The target is a YxeA family protein: MKQFRIVCIAISLTLLTACGSEIQTIGSSEYYVKISNKGEKYTEQEHTRYKYQLKGFNEEGNDEKLTFTSNHRLTREAYLRVYFKKGEVITYEEVERDDIPKKPQQLLGVGNDS

The starting antibody Fv, numbered sequentially along each chain: VH: QVQLQESGPGLVKPSETLSLTCTVSGFPISLAILHWVRQAPGKGLEWLGVINMFGYTAYNTPFTSRLTISVDTSKNQFSLKLSSVTAADTAVYYCARDIARRLAHWGQGTLVTVSS VL: EIVLTQSPDFQSVTPKEKVTITCRASQSVGKNLHWYQQKPDQSPKLLIKHATKLESGIPSRFSGSGSGTDFTLTINSLEAEDAATYYCQQGGSLPWTFGQGTKLEIK

Predicted structure:
Amino acid sequence: MKQFRIVCIAISLTLLTACGSEIQTIGSSEYYVKISNKGEKYTEQEHTRYKYQLKGFNEEGNDEKLTFTSNHRLTREAYLRVYFKKGEVITYEEVERDDIPKKPQQLLGVGNDS
Amino acid sequence: QVQLQESGPGLVKPSETLSLTCTVSGFPISLAILHWVRQAPGKGLEWLGVINMFGYTAYNTPFTSRLTISVDTSKNQFSLKLSSVTAADTAVYYCARDIARRLAHWGQGTLVTVSS
Amino acid sequence: EIVLTQSPDFQSVTPKEKVTITCRASQSVGKNLHWYQQKPDQSPKLLIKHATKLESGIPSRFSGSGSGTDFTLTINSLEAEDAATYYCQQGGSLPWTFGQGTKLEIK
């Protein structure tokens, strides 16, 4: 137990600094979103932040409303893989279009009518 | 278009600190995950470390006491500092952009020679 | 740390021949294994991502296969411009590691 906990803590600490940690994301669902707006700007303790609320799709095509924040505006039209666990976003990472499973790829393309 | 460019002094004296900058364009670094990789002359590629969009870092084990990677988002710049250098640190240094756990875009590299 | 071992270290090949390069990981990396081409005095260039997926803009004569610990890069009809050093890289576990490289030359 102590050895397993020590290894998990070290891996989690390392993966917090490297994004996309497999240990930190164990038990999470993966959803895919497109950054389709510039985010809602707000101030938190004298720091500018941006809030995103985006519909994402998992591999099966099921949707989820994903809420997350950033210190900077995220790149418009970028695709993200979002890790979602127990009703909250754990972390996210940029992906390219062909990193996205076929169903979410289709759903994100259909939902991108301007 | 995505571009990464390394810059810094080409010659560093032993025991001093090697300091490099990676200037990026064609994407905001708020989504960037950026790695530093080096290649000694005639040798293979060696991973040094990574910094993510939250500013957290991870370093390869031999470098944990000497390496600092940082980001200045207002300047679109990533930095590398390697302290207490020796001739063994002579290499071409690359910055590279991570997309989904692979190095999709690379800078041109800059040679740093450690010599007295 | 996951060690990647490539084979062969060096190969001299005739144009239009099929070339096979292997990469063996000391622990499973799933499909987080990527292939790069590096020509002299140039930066590495991504060829194959996630073991089997061809990067955009890369000629279809390049292909990749494998999962877990055993991976293969194949060049199905070698062109003179393919003379380069090839590296595998794992992104499954920190620290990331590269294979030692495979140098291809044209006869």

All structures and effects on binding described here are computed predictions, not measurements.

## Mutant 1

Can you say whether VH S30V/I99W/R101Q with VL L94N helps the binder attach to the target?

Result: No, it is predicted to attach less well. In the starting design, VH Ser30 hydrogen-bonds to the backbone of target Arg73, and VH Ile99 rests against target Val95 and Glu96. VH Arg101 and VL Leu94 only graze the target. The mutant has no reliable pose, so the cause is unclear. The start remains the parent sequence, the best design so far.

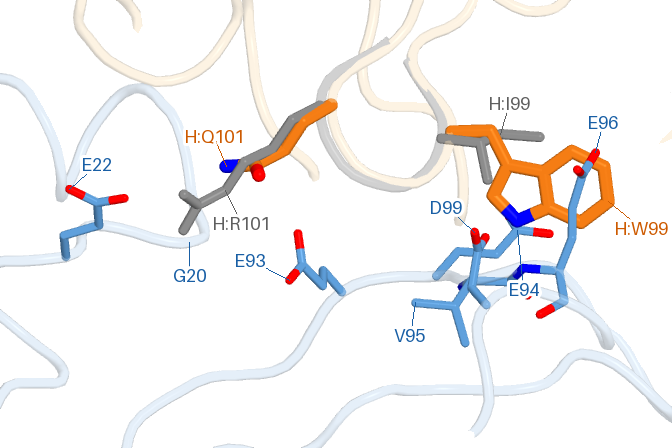
VH I99W/R101Q overlaid on the parent pose near target Glu22, Val95 and Glu96, with old side chains gray, new ones orange and target residues blue. Throughout, dashed lines are the polar contacts of just the one model drawn; only those that persist from model to model count as bonds in the text.

## Mutant 2

Relative to the parent sequence, would VH S30Y/L31F/M53D/R101S be expected to raise or lower binding?

Result: Lower it, most likely. VH Leu31 originally nestles against target Leu74, Thr75 and Leu80, and VH Met53 against target Tyr92. Larger rings may crowd this patch, and aspartate may suit it poorly, but the mutant cannot be placed with confidence.

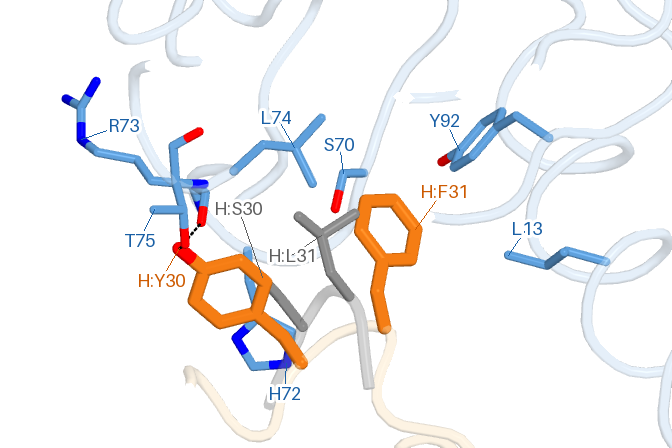
VH S30Y/L31F near target His72, Leu74 and Thr75.

## Mutant 3

How does VH R101Y alter the way the binder recognises the target?

Result: Predicted recognition worsens. VH Arg101 only brushes target Ser21, Glu22, Tyr83 and Glu93, yet tyrosine leaves no dependable pose. The positive charge may matter near those glutamates, even without close contact.

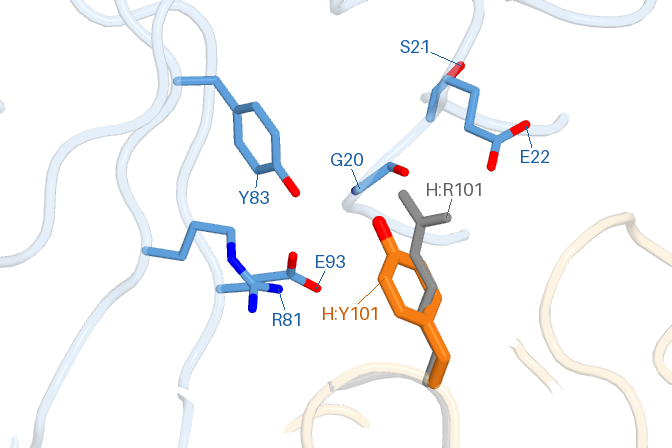
VH R101Y overlaid on the parent pose near target Glu22, Tyr83 and Glu93.

## Mutant 4

True or false: VH T57M/I99H improves on the parent sequence?

Result: False, it is predicted to bind less well. VH Thr57 hardly reaches target Thr17, whereas VH Ile99 lies against target Val95 and Glu96. The more polar histidine may be a poor partner for valine, though the pose is uncertain and neither substitution is tested alone.

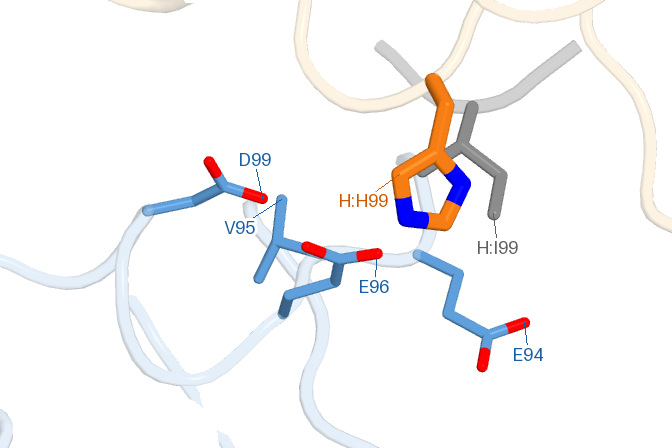
VH I99H near target Val95 and Glu96.

## Mutant 5

Up, down or flat: predicted binding after VH L31Y?

Result: Down. Leucine fits against target Leu74, Thr75 and Leu80, while tyrosine yields no convincing complex. Its rigid, polar-tipped ring is probably a poor fit for this largely hydrophobic patch.

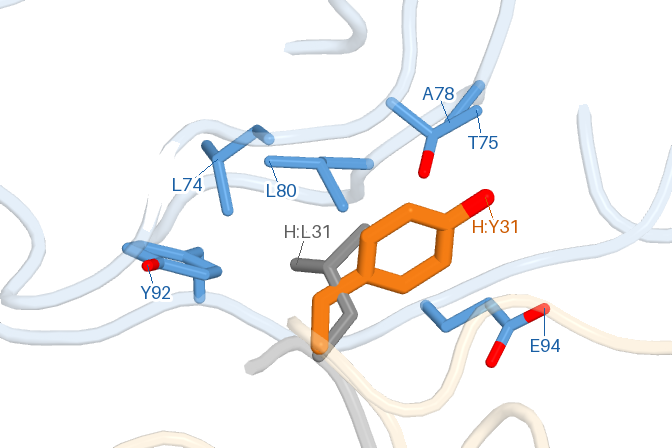
VH L31Y near target Leu74, Thr75 and Leu80.

## Mutant 6

Would VH I33N/Y56N/T57S/R102Y be a step forward or backward?

Result: Backward, as modelled binding worsens. In the parent sequence, VH Arg102 forms salt bridges with target Glu96 and Asp99, and VH Tyr56 leans on target Leu16 and Thr17. Losing the arginine's charge is a plausible cause, but four substitutions and an unresolved pose leave that open.

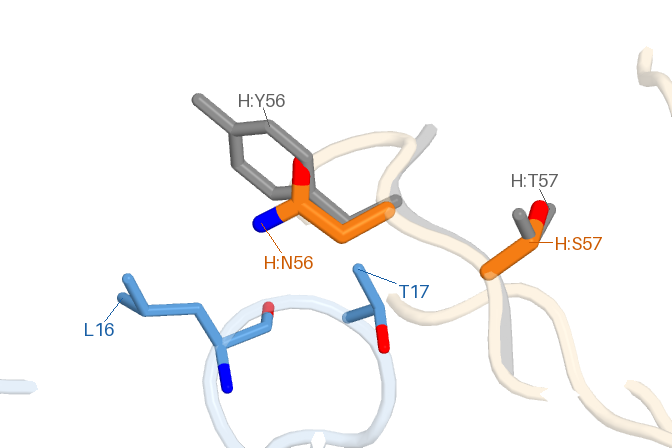
VH Y56N/T57S overlaid on the parent pose near target Leu16 and Thr17.

## Mutant 7

Can you say whether the binder attaches better after VH R97M?

Result: No, it is expected to attach less well. VH Arg97 makes a salt bridge with target Glu94, which neutral methionine cannot do. No trustworthy pose emerges, suggesting that this charge pair helps anchor the binder.

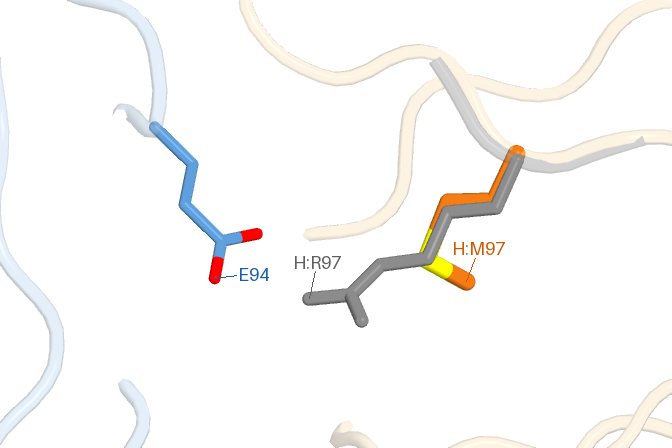
VH R97M overlaid on the parent pose near target Glu94.

## Mutant 8

Would VH S30D/F54D be expected to raise or lower binding?

Result: Raise it, most likely. Where serine contacted target His72 and Arg73, VH Asp30 sits against target Leu74 and Thr75, hydrogen-bonding to the threonine's side chain and backbone. VH Phe54 only skimmed target Thr91 and Tyr92, whereas aspartate hydrogen-bonds to target Asn71 and His72. Short hydrogen-bond acceptors seem to suit this loop.

The pose shifts, and VH Leu31 trades target Thr75 for Glu94. VH Met53 leaves target Tyr92, and VH Thr73 loses its hydrogen bond to target His72. This mutant becomes the parent sequence.

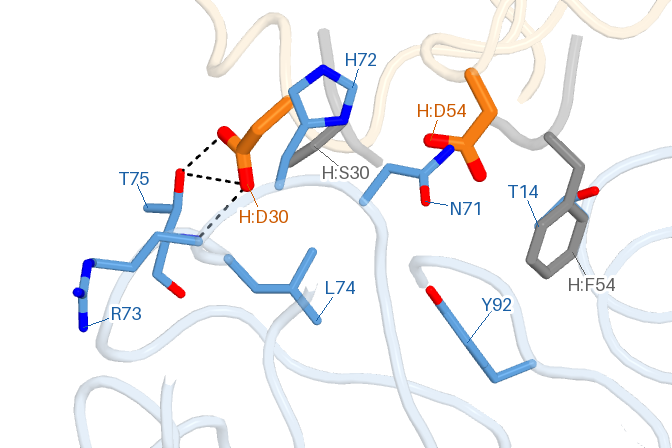
VH S30D/F54D near target Asn71, His72, Leu74 and Thr75.

## Mutant 9

How does VH T57S alter recognition of the target?

Result: Predicted recognition improves. Threonine grazes target Leu16, and serine grazes target Leu16 and Gly20, so local contacts explain little. Removing a methyl group may let the binder settle differently: in the shifted pose, VH Leu31 reaches target Leu13 and VL Leu94 meets target Glu22. The substitution, earlier part of the unfavorable mutant 6, is carried forward.

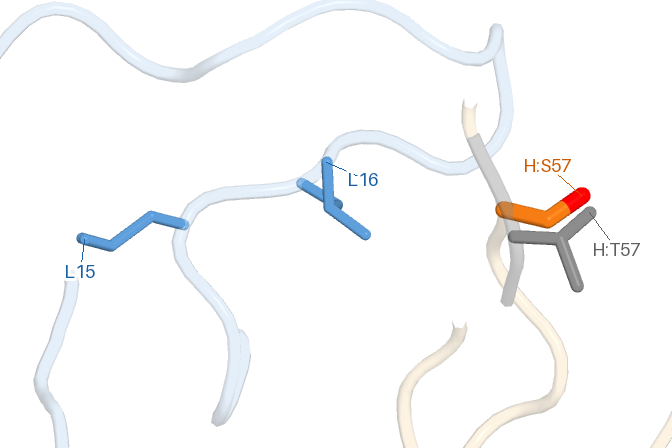
VH T57S near target Leu15 and Leu16.

## Mutant 10

True or false: VH L31F improves on the parent sequence?

Result: False, predicted binding is far weaker. VH Leu31 now contacts target Leu13, Leu74, Leu80 and Glu94, and phenylalanine leaves no reliable pose. Since tyrosine also fares poorly here, the trouble is probably the ring's bulk and shape rather than a hydroxyl group.

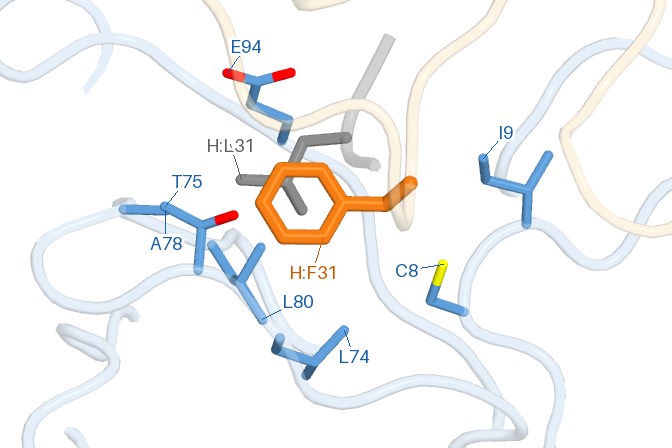
VH L31F near target Leu74, Leu80 and Glu94.

## Mutant 11

Up, down or flat: computed binding after VH I33R/D54F/Y56N/A58H?

Result: Down. In a shifted pose, VH Arg33 gains a salt bridge with target Glu93 and a hydrogen bond to the backbone of target Tyr92. However, VH Phe54 lies against target Cys19, Ser70 and Asn71 without aspartate's hydrogen bond. VH Asn56 gives up tyrosine's packing against target Thr17 and Ala18, and VH His58 finds no steady partner. Together, the losses apparently outweigh the gains.

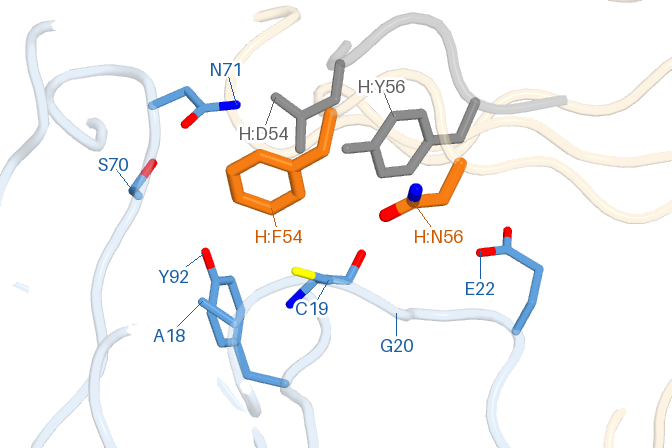
VH D54F/Y56N near target Ala18, Cys19, Ser70 and Asn71.

## Mutant 12

Would VH V50W/N52S be a step forward or backward?

Result: Backward, with weaker binding predicted. VH Val50 touches target Leu16, and VH Asn52 hydrogen-bonds to target Thr14, but neither replacement holds a lasting contact. The binder shifts, also separating VH Ile33 from target Thr14 and VH Tyr56 from target Thr17. Its hold on this loop seems to loosen.

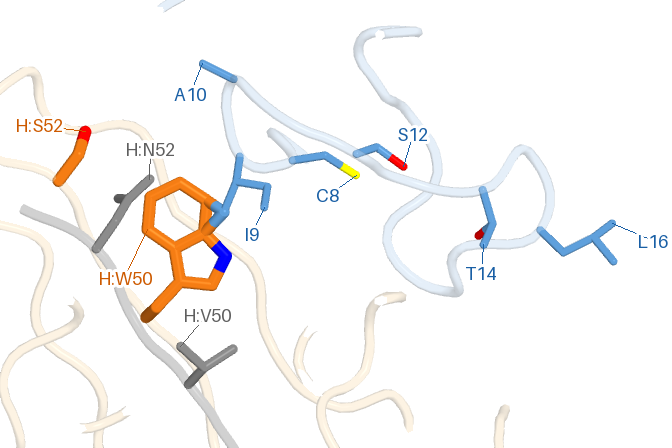
VH V50W/N52S near target Thr14 and Leu16.

## Mutant 13

Can you say whether the binder attaches better after VH D30S?

Result: No, it is predicted to attach far less well. Serine keeps the hydrogen bonds to target Thr75 and adds one to the backbone of target Arg73, but loses the packing against target Leu74 and Thr75. VH Tyr56 also parts from target Thr17. This reversal isolates VH Asp30 as important, perhaps for its fuller shape or its charge.

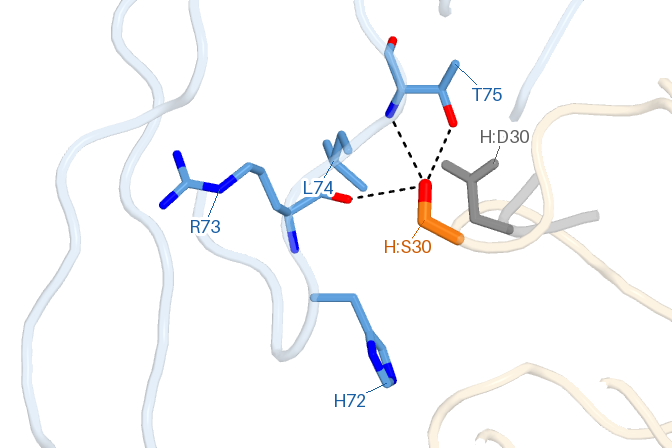
VH D30S near target Arg73, Leu74 and Thr75.

## Mutant 14

Relative to the parent sequence, would VH N52S alone be expected to raise or lower binding?

Result: Lower it, most likely. Serine loses asparagine's hydrogen bond and packing with target Thr14, probably because it is too short. As the pose moves, VH Ile33 also leaves that threonine, and VH Asp54 loses its hydrogen bond to target Asn71. This substitution could account for mutant 12, leaving the effect of VH V50W unknown.

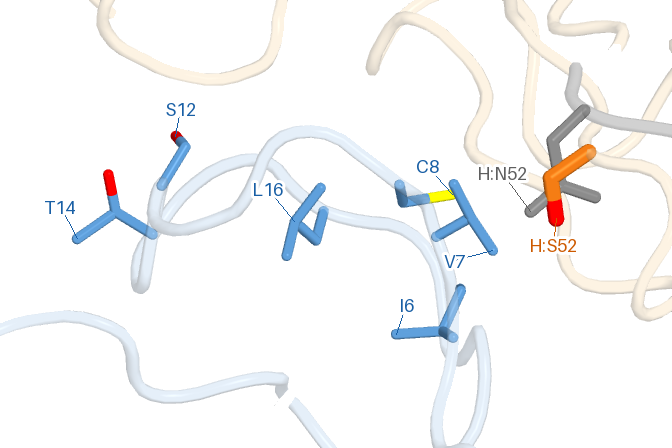
VH N52S near target Ser12, Thr14 and Leu16.

## Mutant 15

How does VH P28G/I33L/M53A/Y56R alter recognition of the target?

Result: Modelled recognition improves. VH Leu33 contacts target Leu16 instead of Thr14, and VH Arg56 spans target Leu16 as well as Thr17 and Ala18. The small VH Ala53 settles against target His72, while VH Gly28 keeps little of proline's contact with target Thr75. Elsewhere, VL Lys49 gains packing against target Asp98, and VL His50 hydrogen-bonds to target Asp99.

Better cover for the hydrophobic target Leu16 may explain the gain, but no substitution can be credited alone. All four enter the parent sequence.

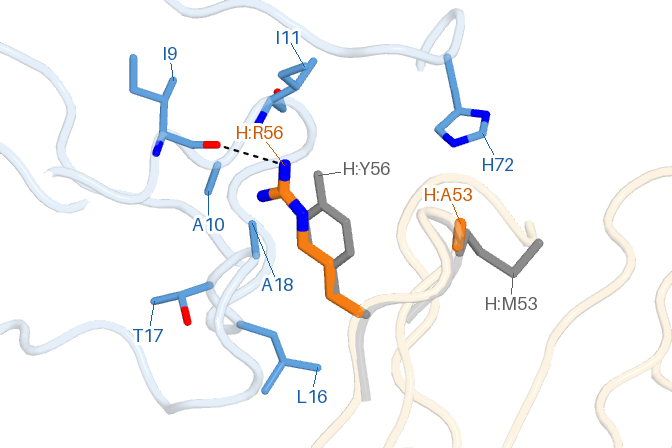
VH M53A/Y56R near target Leu16, Thr17, Ala18 and His72.

## Mutant 16

True or false: VH L103F improves on the parent sequence?

Result: False, it is predicted to bind about as well. Neither side chain steadily touches the target. Elsewhere, VH Arg56 reaches target Leu13 and VH Ala100 gains a backbone hydrogen bond with target Glu94, while VL His50 loses its bond to target Asp99. The substitution is not kept.

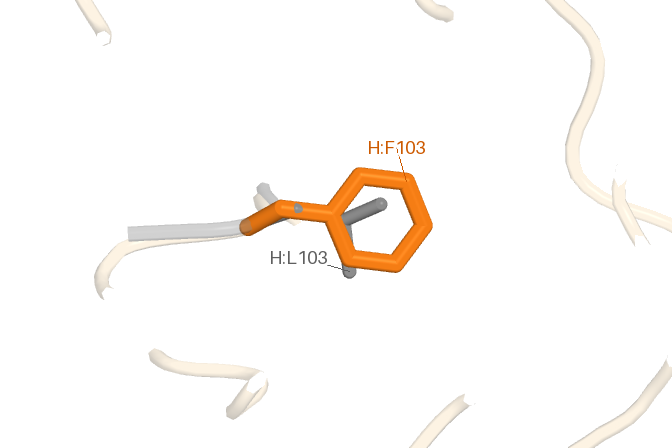
VH L103F, with no target residue close enough to draw.

## Mutant 17

Up, down or flat: predicted binding after VH R102Y with VL K53T?

Result: Down, by a lot. VH Arg102 pairs with target Glu96 and Asp99, and VL Lys53 hydrogen-bonds to the backbone of target Asp98. The mutant has no dependable pose. Removing two positive charges beside this acidic stretch is the likely cause, though their shares cannot be separated.

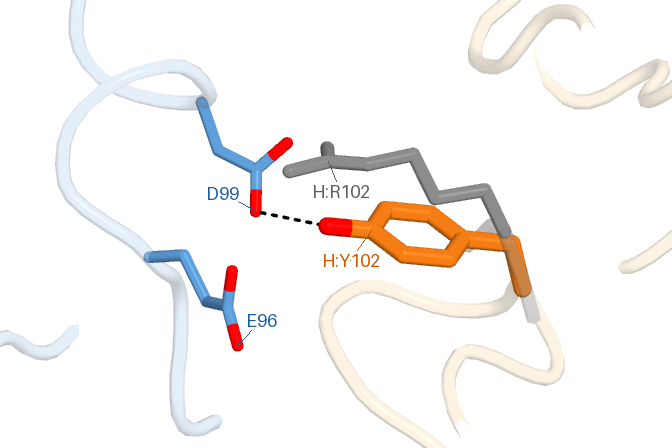
VH R102Y near target Glu96 and Asp99.

## What this target wants

The best design is mutant 15, which carries VH P28G/S30D/I33L/M53A/F54D/Y56R/T57S and an unchanged VL. Its interface is confidently modelled, and it is predicted to bind far better than the start.

Its sequence is: VH: QVQLQESGPGLVKPSETLSLTCTVSGFGIDLALLHWVRQAPGKGLEWLGVINADGRSAYNTPFTSRLTISVDTSKNQFSLKLSSVTAADTAVYYCARDIARRLAHWGQGTLVTVSS VL: EIVLTQSPDFQSVTPKEKVTITCRASQSVGKNLHWYQQKPDQSPKLLIKHATKLESGIPSRFSGSGSGTDFTLTINSLEAEDAATYYCQQGGSLPWTFGQGTKLEIK

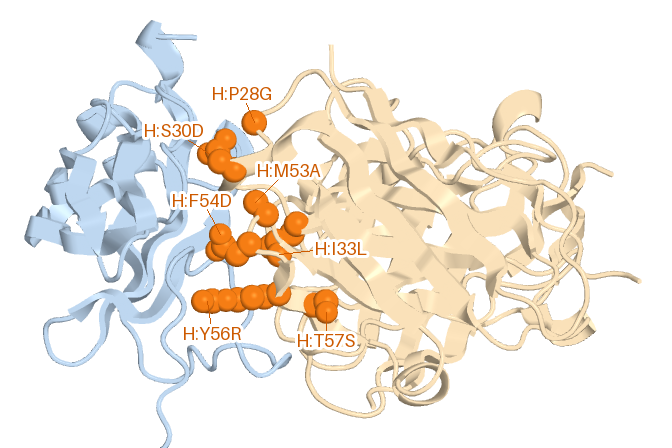
The final complex, with the target pale blue, the binder pale orange and side chains that differ from the start as orange spheres.

The predictions favor positive charges facing the target's acidic residues. VH Arg97 pairs with target Glu94, VH Arg101 with target Glu22, VH Arg102 with target Glu96 and Asp99, and VL Lys49 with target Asp98. Along the target loop from Asn71 to Thr75, they favor short hydrogen-bond acceptors: VH Asp30 and, with less direct evidence, VH Asp54.

Nonpolar patches appear to prefer aliphatic partners, with VH Leu31 against target Leu74 and Leu80, and VH Ile99 against target Val95. Target Leu16 is covered by VH Leu33, Val50, Asn52 and Arg56. Single substitutions favor asparagine over serine at VH 52, and serine over threonine at VH 57.

The predictions argue against aromatic rings at VH 31, serine at VH 30 or 52, and neutral replacements for the arginines at VH 97, 101 and, probably, 102.